Tuning a nanobody against a bacterial N-acetyltransferase domain

The target was an N-acetyltransferase domain-containing protein from the Terrabacteria group, and the sequence used may be just one domain of it. The site combined helices bearing acidic and aromatic side chains, strands rich in aromatics, and neighbouring loops. The binder was a 122-residue nanobody (VHH).

Target sequence: MVTLRPMTEAEYQAFLEPSIREYAEDHVKDGEWSEEEALEKSRKEFYDLLPQGLETPNHYLFTIVNEEQQNVGMIWFMLHKRQGKLAAFIYDVKVDEPFRRRGYASQAFRELEHKVREFGGSKIALHVFGHNHGAIQLYTKLGYGVTNLHMAKDI

Starting nanobody: QVQLQESGGGSVQPGGSLTLSCAASGYTFIPPRTGWFRQAPGKENEGVAAIVINSGRTTYADSVKGRFTISRDNAKDTVYLRMNSLKPEDTAIYYCASYVIYIGRRSSSTYWGQGTQVTVSS

The predicted pose of the binder on its target:
């Protein structure tokens, strides 16, 4: 059984800098940003999402903790209200490599469900690449349904 | 799929006011940044105003500062552009655009509406 605990500031900083770099690198790889501007653009986008860091309203950054009190990963989601209904959107989820394939991701998503219900929410949404078959299988097993699908074919 | 629906365009005399609305369709999230762009006949697309949803930070083109105000209603997933003191040079098709950030996918996308006509003439 895992628990979700709010990140400490140290954990947040350890998450933030690598995430900023990885985000920048992928935009350079995709040809969207130049190498010279990519890191600054990435930092600006993270600041736009989390202008007050861990204190940003409606954003929740949690550390995933196992029964042995080890930090095994993180989950970041936001809550928003739309037409009177409260829903969560998952910005990021990671299980650290030494702890993968032990069911921790599945347990973390089940705990997230309970937390979202406690907040009064009725829906959790996320986006995943079609080539991420493992994540798609996990979400399907957890009862997520497809709401949008982008498809293409080279001819 | 994020879809954007503009409304509120129309014809008005110089000095008049209009308010444009941009509603995101679907139930999953509000885009982190939403902006308004416009294209007048024979001119290039021009950024007009933008708002960052989480902070409320706004930016404006110099040509509209003091006359246009961008705002949001998070409960309705809607961004507004209030346009006051309209001039004939504000005549254009106005487009809503939303910038979506996918941290876990390490990607981003821009989604555009179909546009709404604003005409300022006597």
């Amino acid at each position: 059984m895992v628990t979700l605990r709010p990140m400490t500031e140290a954990e947040y900083q350890a998450f933030l800098e690598p995430s900023i770099r990885e985000y920048a690198e992928d935009h350079v790889k995709d040809g969207e940003w130049s190498e010279e501007e990519a890191l600054e653009k990435s930092r600006k986008e993270f600041y736009d999402l989390l202008p007050q860091g861990l204190e940003t309203p409606n954003h929740y950054l949690f550390t995933i903790v196992n029964e042995e009190q080890q930090n095994v990963g993180m989950i970041w989601f936001m809550l928003h209200k739309r037409q009177g209904k409260l829903a969560a959107f998952i910005y990021d989820v990671k299980v650290d490599e030494p702890f993968r394939r032990r069911g921790y991701a599945s347990q973390a998503f089940r705990e997230l469900e309970h937390k979202v219900r406690e907040f009064g929410g009725s829906k959790i949404a996320l986006h995943v690449f079609g080539h991420n078959h493992g994540a798609i299988q996990l979400y399907t097993k957890l009862g997520y349904g497809v709401t949008n699908l982008h498809m293409a074919k080279d001819i | 799929q994020v879809q954007l629906q503009e409304s509120g365009g129309g014809s008005v005399q110089p000095g008049g006011s209009l308010t444009l609305s941009c509603a995101a369709s679907g139930y999953t999230f509000i885009p982190p940044r939403t902006g308004w762009f416009r294209q007048a006949p024979g001119k290039e697309n021009e950024g007009v105003a933008a708002i960052v949803i989480n902070s409320g930070r706004t930016t404006y083109a110099d040509s509209v500062k003091g006359r246009f105000t961008i705002s949001r209603d998070n409960a309705k997933d809607t961004v507004y552009l209030r346009m006051n003191s309209l001039k004939p040079e504000d005549t254009a098709i106005y487009y809503c655009a939303s910038y979506v950030i996918y941290i876990g996918r390490r990607s981003s996308s821009t989604y555009w509406g179909q546009g709404t006509q604003v005409t300022v003439s006597s």

Numbering runs sequentially along each chain and follows no antibody scheme. Every structure and every change in binding here was predicted by computer, and none was measured at the bench. Each trial made one or more swaps in the best design so far, the incumbent, and was compared with it.

1. The first trial combined N54Q in CDR2 with I103S in CDR3. N54 had hydrogen-bonded to the target's H59 and L49 backbone and rested against its P51, while I103 sat among target residues Y23, F46, L49, W76, Y91 and D92. Upon these swaps, the complex was predicted to form far less readily. The variant had no reliable bound arrangement to inspect. A small, polar serine would plausibly leave that mostly hydrophobic pocket underfilled, and glutamine might overshoot asparagine's partners, but the effects could not be separated. The starting design remained the incumbent.

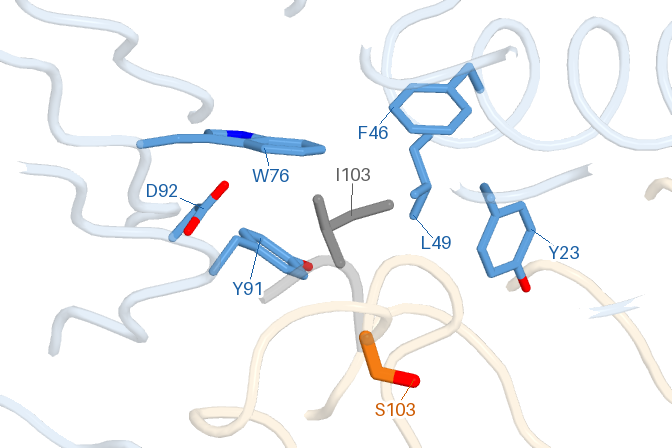
I103S among target Y23, F46, L49, W76, Y91 and D92, with the old side chain gray, the new one orange and target residues blue. In every panel, a dashed line is a polar contact in that particular model; only those that persist from model to model count as bonds in the text.

2. S107N changed a CDR3 serine that only grazed the target's Y23, H27 and F129. The swap was predicted to impair binding severely, and it was dropped. No trustworthy pose emerged, and such light contacts do not explain so large a loss. Perhaps asparagine lacked room there or disturbed the shape of the loop.

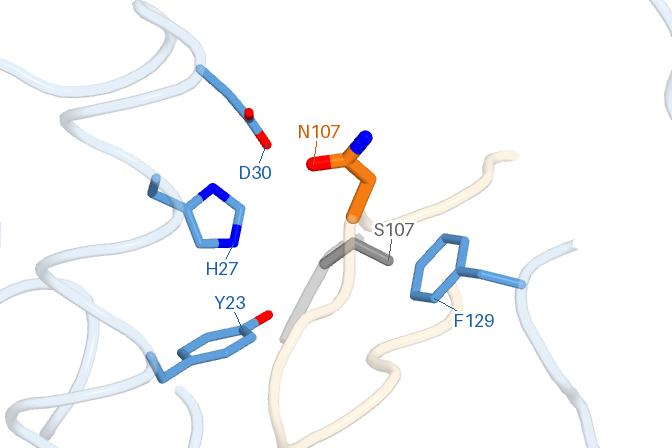
S107N beside target Y23, H27, D30 and F129.

3. R106N replaced a CDR3 arginine that lay along the target's E22, Y23 and D26 and formed salt bridges with both acids. This was expected to make the nanobody a much looser binder than the incumbent, which stayed. The variant could not be placed on the target with confidence. Asparagine is short and neutral, so it presumably lost both the reach and the charge that suited this acidic helix.

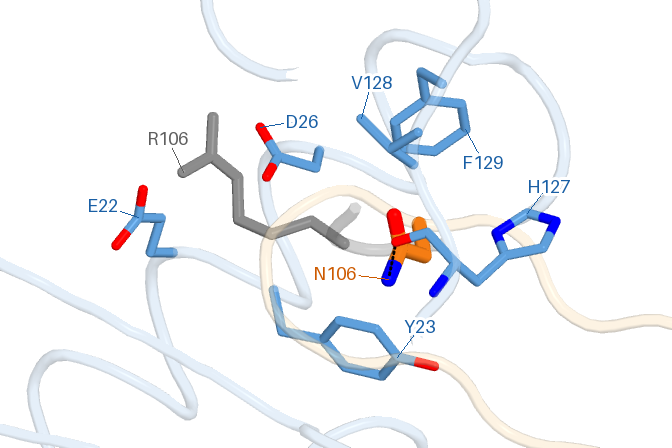
R106N with target E22, Y23, D26, H127, V128 and F129.

4. I103L exchanged isoleucine for its isomer in the pocket lined by target Y23, F46, L49, W76, Y91 and D92. Relative to the incumbent, the swap greatly weakened the predicted association and was discarded. The binding mode was left uncertain. Leucine matches isoleucine in size and greasiness but branches one carbon farther from the backbone, which suggested that shape mattered here as well as hydrophobicity.

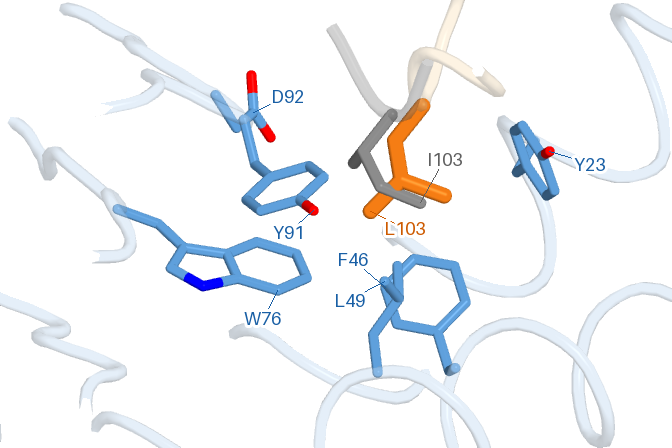
I103L surrounded by target Y23, F46, L49, W76, Y91 and D92.

5. G104I added a side chain to a CDR3 glycine whose contact had been a backbone-to-backbone hydrogen bond with target Y91. When introduced into this binder, it improved predicted binding. I104 kept the hydrogen bond and also packed against target D92. It probably filled space that glycine had left empty, and a beta-branched residue may also have steadied the backbone against the target's strand. This variant became the incumbent.

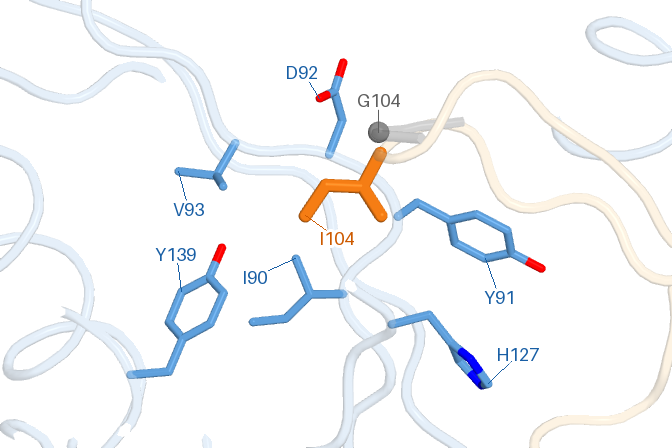
G104I next to target I90, Y91, D92, V93, H127 and Y139.

6. N54K returned to CDR2, where the incumbent's asparagine hydrogen-bonded to the backbone of target D48 and L49 and touched P51. Upon this swap, the modelled complex formed far less readily, so I104 remained the only change carried forward. Lysine still met target P51, but it reached on to T56 and bonded to the P57 backbone instead. Elsewhere, binder F29 gained contact with target H127, and binder Y102 lost target F89. The new bond apparently could not replace those that the shorter amide had made.

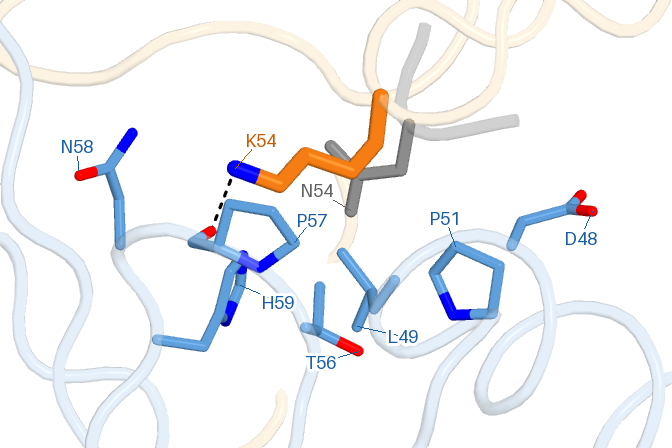
N54K near target D48, L49, P51, T56, P57, N58 and H59.

7. Y99R altered a CDR3 tyrosine that leaned on target E45 and hydrogen-bonded to it. The swap made little difference to predicted binding, and the incumbent stood. Arginine formed a salt bridge with the same glutamate, while binder Y27 picked up target R82 and binder I104 picked up target V93. It looked like an even trade, perhaps because the cost of stripping water from the charges offset their attraction.

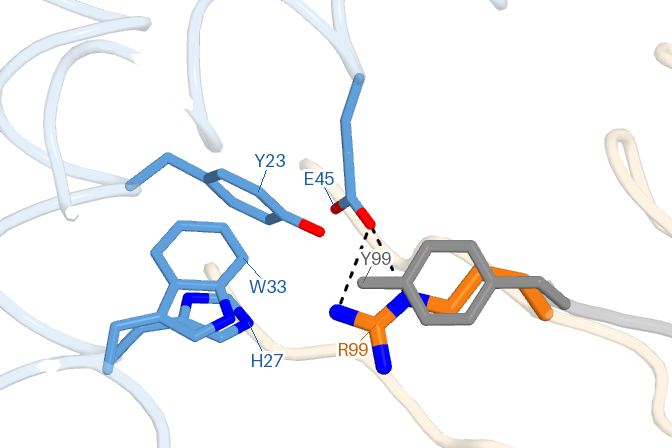
Y99R with target Y23, H27, W33 and E45.

8. N54R put arginine in place of the asparagine that bonded to the target's D48 and L49 backbone beside P51. It was predicted to make the nanobody a far looser binder than the incumbent and was not kept. Like lysine, arginine retained target P51 but moved its hydrogen bond to the P57 backbone, and binder Y102 again lost target F89. Both long, cationic residues thus seemed unable to do asparagine's job, though length and charge could not be told apart.

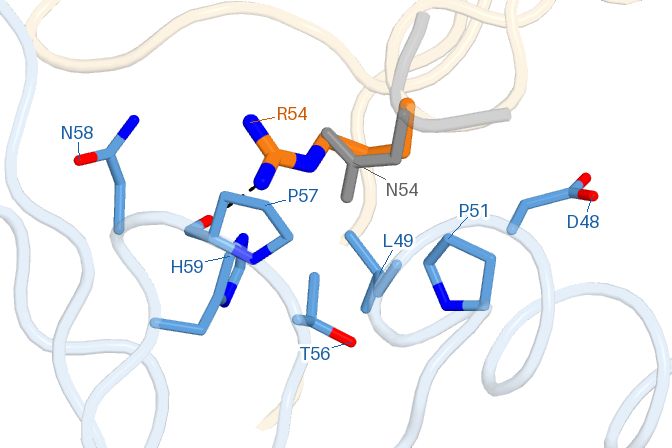
N54R near target D48, L49, P51, T56, P57, N58 and H59.

9. I104D placed an acid where isoleucine packed on target D92 and paired its backbone with target Y91. Relative to the incumbent, this sharply weakened the computed association, so I104 stayed. No dependable pose was found. Repulsion between the new aspartate and target D92 was a reasonable explanation, and it would mean that the earlier gain depended on the kind of side chain added.

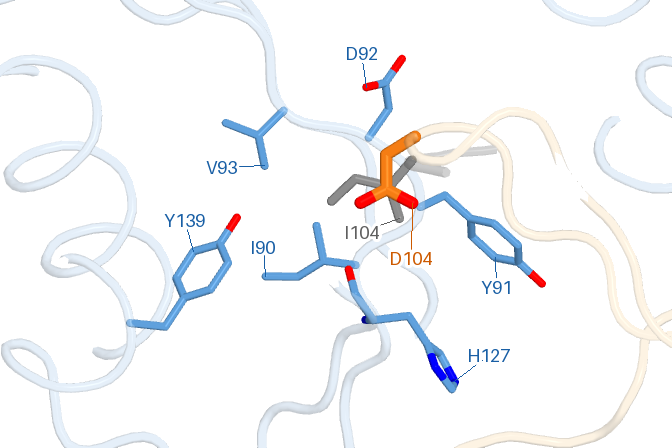
I104D next to target I90, Y91, D92, V93, H127 and Y139.

10. I103D and R105F were made together in CDR3. I103 had filled the pocket around target F46, W76 and Y91, and R105 had lain across target H127, V128 and F129. When introduced into this binder, the pair badly impaired predicted binding and was rejected. The variant had no convincing placement. Burying a carboxylate among aromatics and near target D92 should be costly, but the phenylalanine's share of the loss remained unknown.

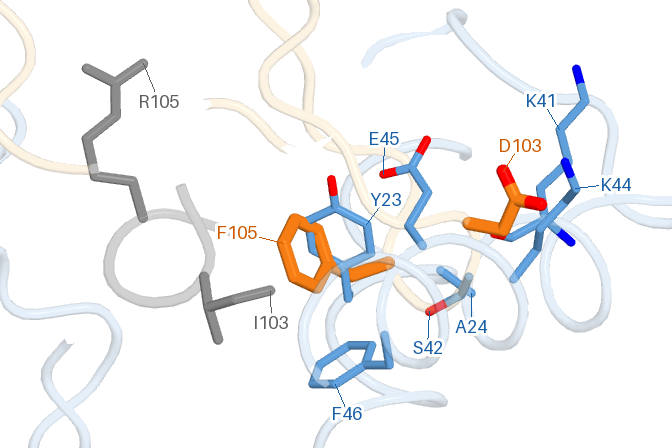
I103D and R105F, with the variant laid onto the earlier design's pose and target Y23, A24, K41, S42, K44, E45 and F46 drawn.

11. This trial paired F29I in CDR1 with I103V. F29 had rested on target F89, and I103 still occupied its pocket. Upon these swaps, the complex was expected to form less readily, and the incumbent was retained. I29 touched target F89 and Y91, while V103 held target F46, W76, Y91 and D92 but no longer reached Y23 or L49. Binder Q1 also lost its backbone hydrogen bond to target N148, and binder Y102 lost target F89. Valine's beta branch may explain why this loss was milder than leucine's, and its smaller size why there was one, though F29I could have contributed.

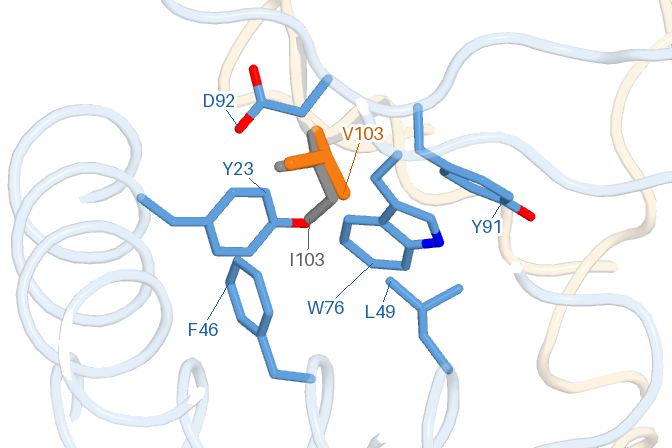
I103V among target Y23, F46, L49, W76, Y91 and D92.

12. R105S shortened the arginine that lay over target H127, V128 and F129 without forming a salt bridge. The swap was predicted to improve binding. Serine hydrogen-bonded to target H127 and kept contact with F129, and binder S107 now packed on that phenylalanine too. Trading a bulky, unpaired charge for a small hydroxyl may have let CDR3 settle closer. The new incumbent carried I104 and S105.

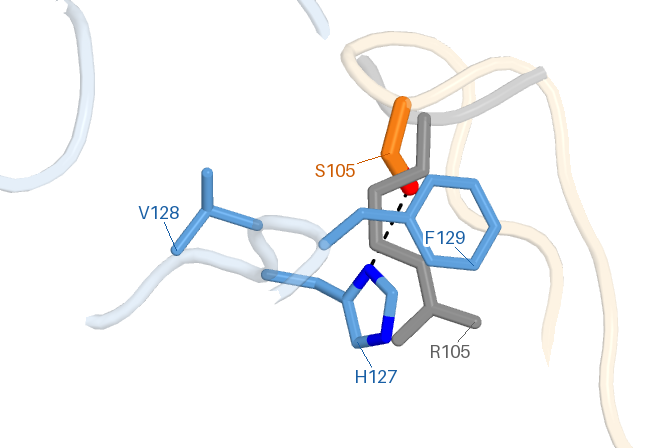
R105S against target H127, V128 and F129.

13. Y99R was tried again in this new background, where the tyrosine still touched and hydrogen-bonded to target E45. As modelled, it left the binder neither tighter nor looser than the incumbent, so Y99 stayed. The salt bridge to target E45 reappeared, and binder R57 came to rest on target Y47 and was no longer near the like-charged K44. Either kind of polar partner seemed to satisfy the glutamate about equally.

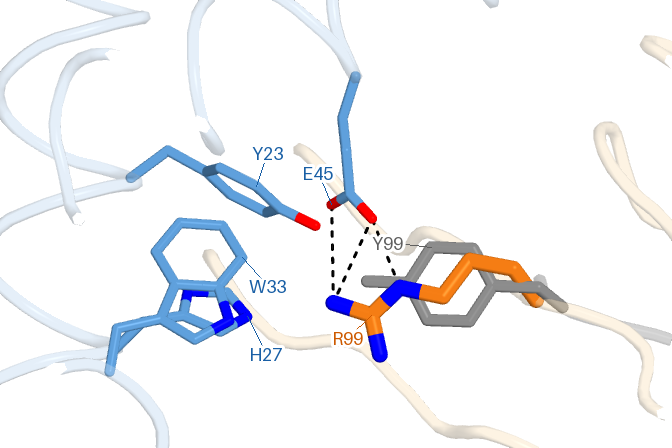
Y99R with target Y23, H27, W33 and E45.

14. S105P and R106I changed adjacent CDR3 residues. S105 had bonded to target H127 and touched F129, while R106 lay along target E22, Y23 and D26, with a salt bridge to D26. Relative to the incumbent, the pair drastically weakened the modelled association and was set aside. No credible pose resulted. Losing the arginine's charge would fit the R106N result, but proline also removed a hydroxyl and constrained the backbone, so either swap could have been responsible.

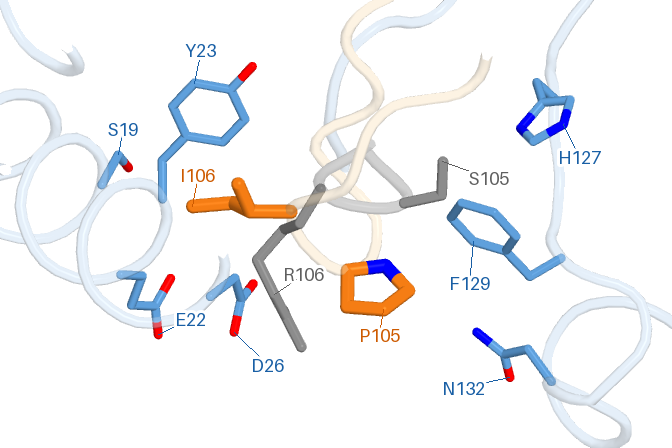
S105P and R106I with target S19, E22, Y23, D26, H127, F129 and N132.

15. P32L in CDR1 came with I101V in CDR3. P32 had touched only target L49, and I101 had packed on target Y23, E45 and L49. When introduced into this binder, the pair greatly improved predicted binding, and both were kept. L32 spread over target E45, D48 and L49, while V101 retained Y23 and L49 but gave up E45. Binder I30 took over target F89 from binder F29, binder Y27 reached target A87, and framework D77 packed on target R82. Leucine may have used room that valine freed, and removing proline may have let CDR1 reseat, but neither swap was tested alone.

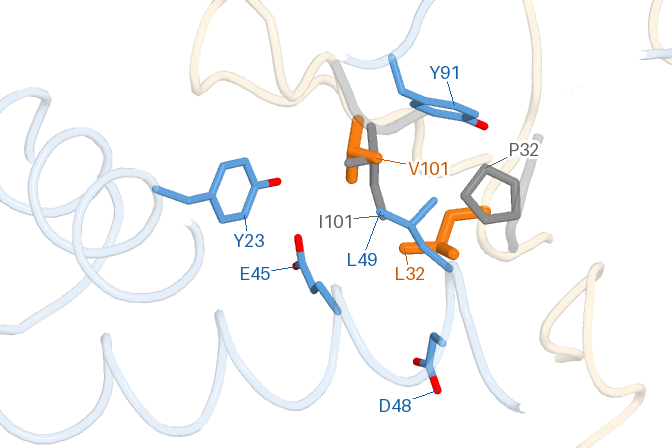
P32L and I101V beside target Y23, E45, D48, L49 and Y91.

The best design overall came from trial 15 and carried P32L, I101V, G104I and R105S. It was predicted to bind far better than the start, with a confidently modelled interface.

Final nanobody: QVQLQESGGGSVQPGGSLTLSCAASGYTFIPLRTGWFRQAPGKENEGVAAIVINSGRTTYADSVKGRFTISRDNAKDTVYLRMNSLKPEDTAIYYCASYVVYIISRSSSTYWGQGTQVTVSS

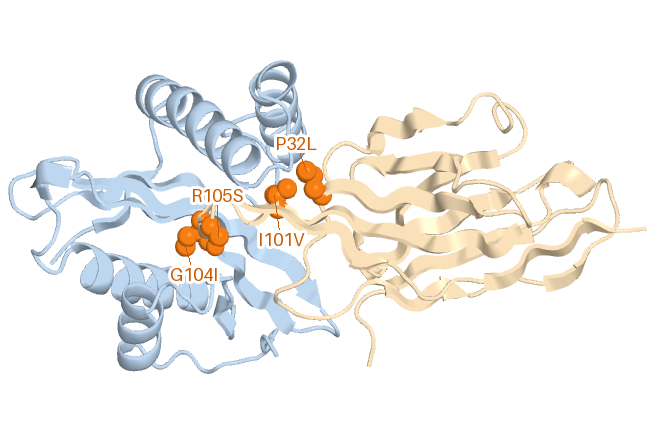
The whole final complex, with the target pale blue, the binder pale orange and side chains that differ from the start as orange spheres.

For this target, the predictions favored an interface built around CDR3: isoleucine at 103 in the aromatic pocket, a nonpolar isoleucine at 104 along the target's Y91 to V93 strand, a small hydroxyl at 105 for target H127, arginine at 106 for target E22 and D26, and serine at 107. Binder position 99 accepted tyrosine or arginine opposite target E45. Outside CDR3, they favored asparagine at 54 against the target backbone, and leucine at 32 when paired with valine at 101. They argued against long cationic side chains at 54, aspartate at 104, asparagine at 107, removing the arginine at 106, and even a change as small as leucine at 103.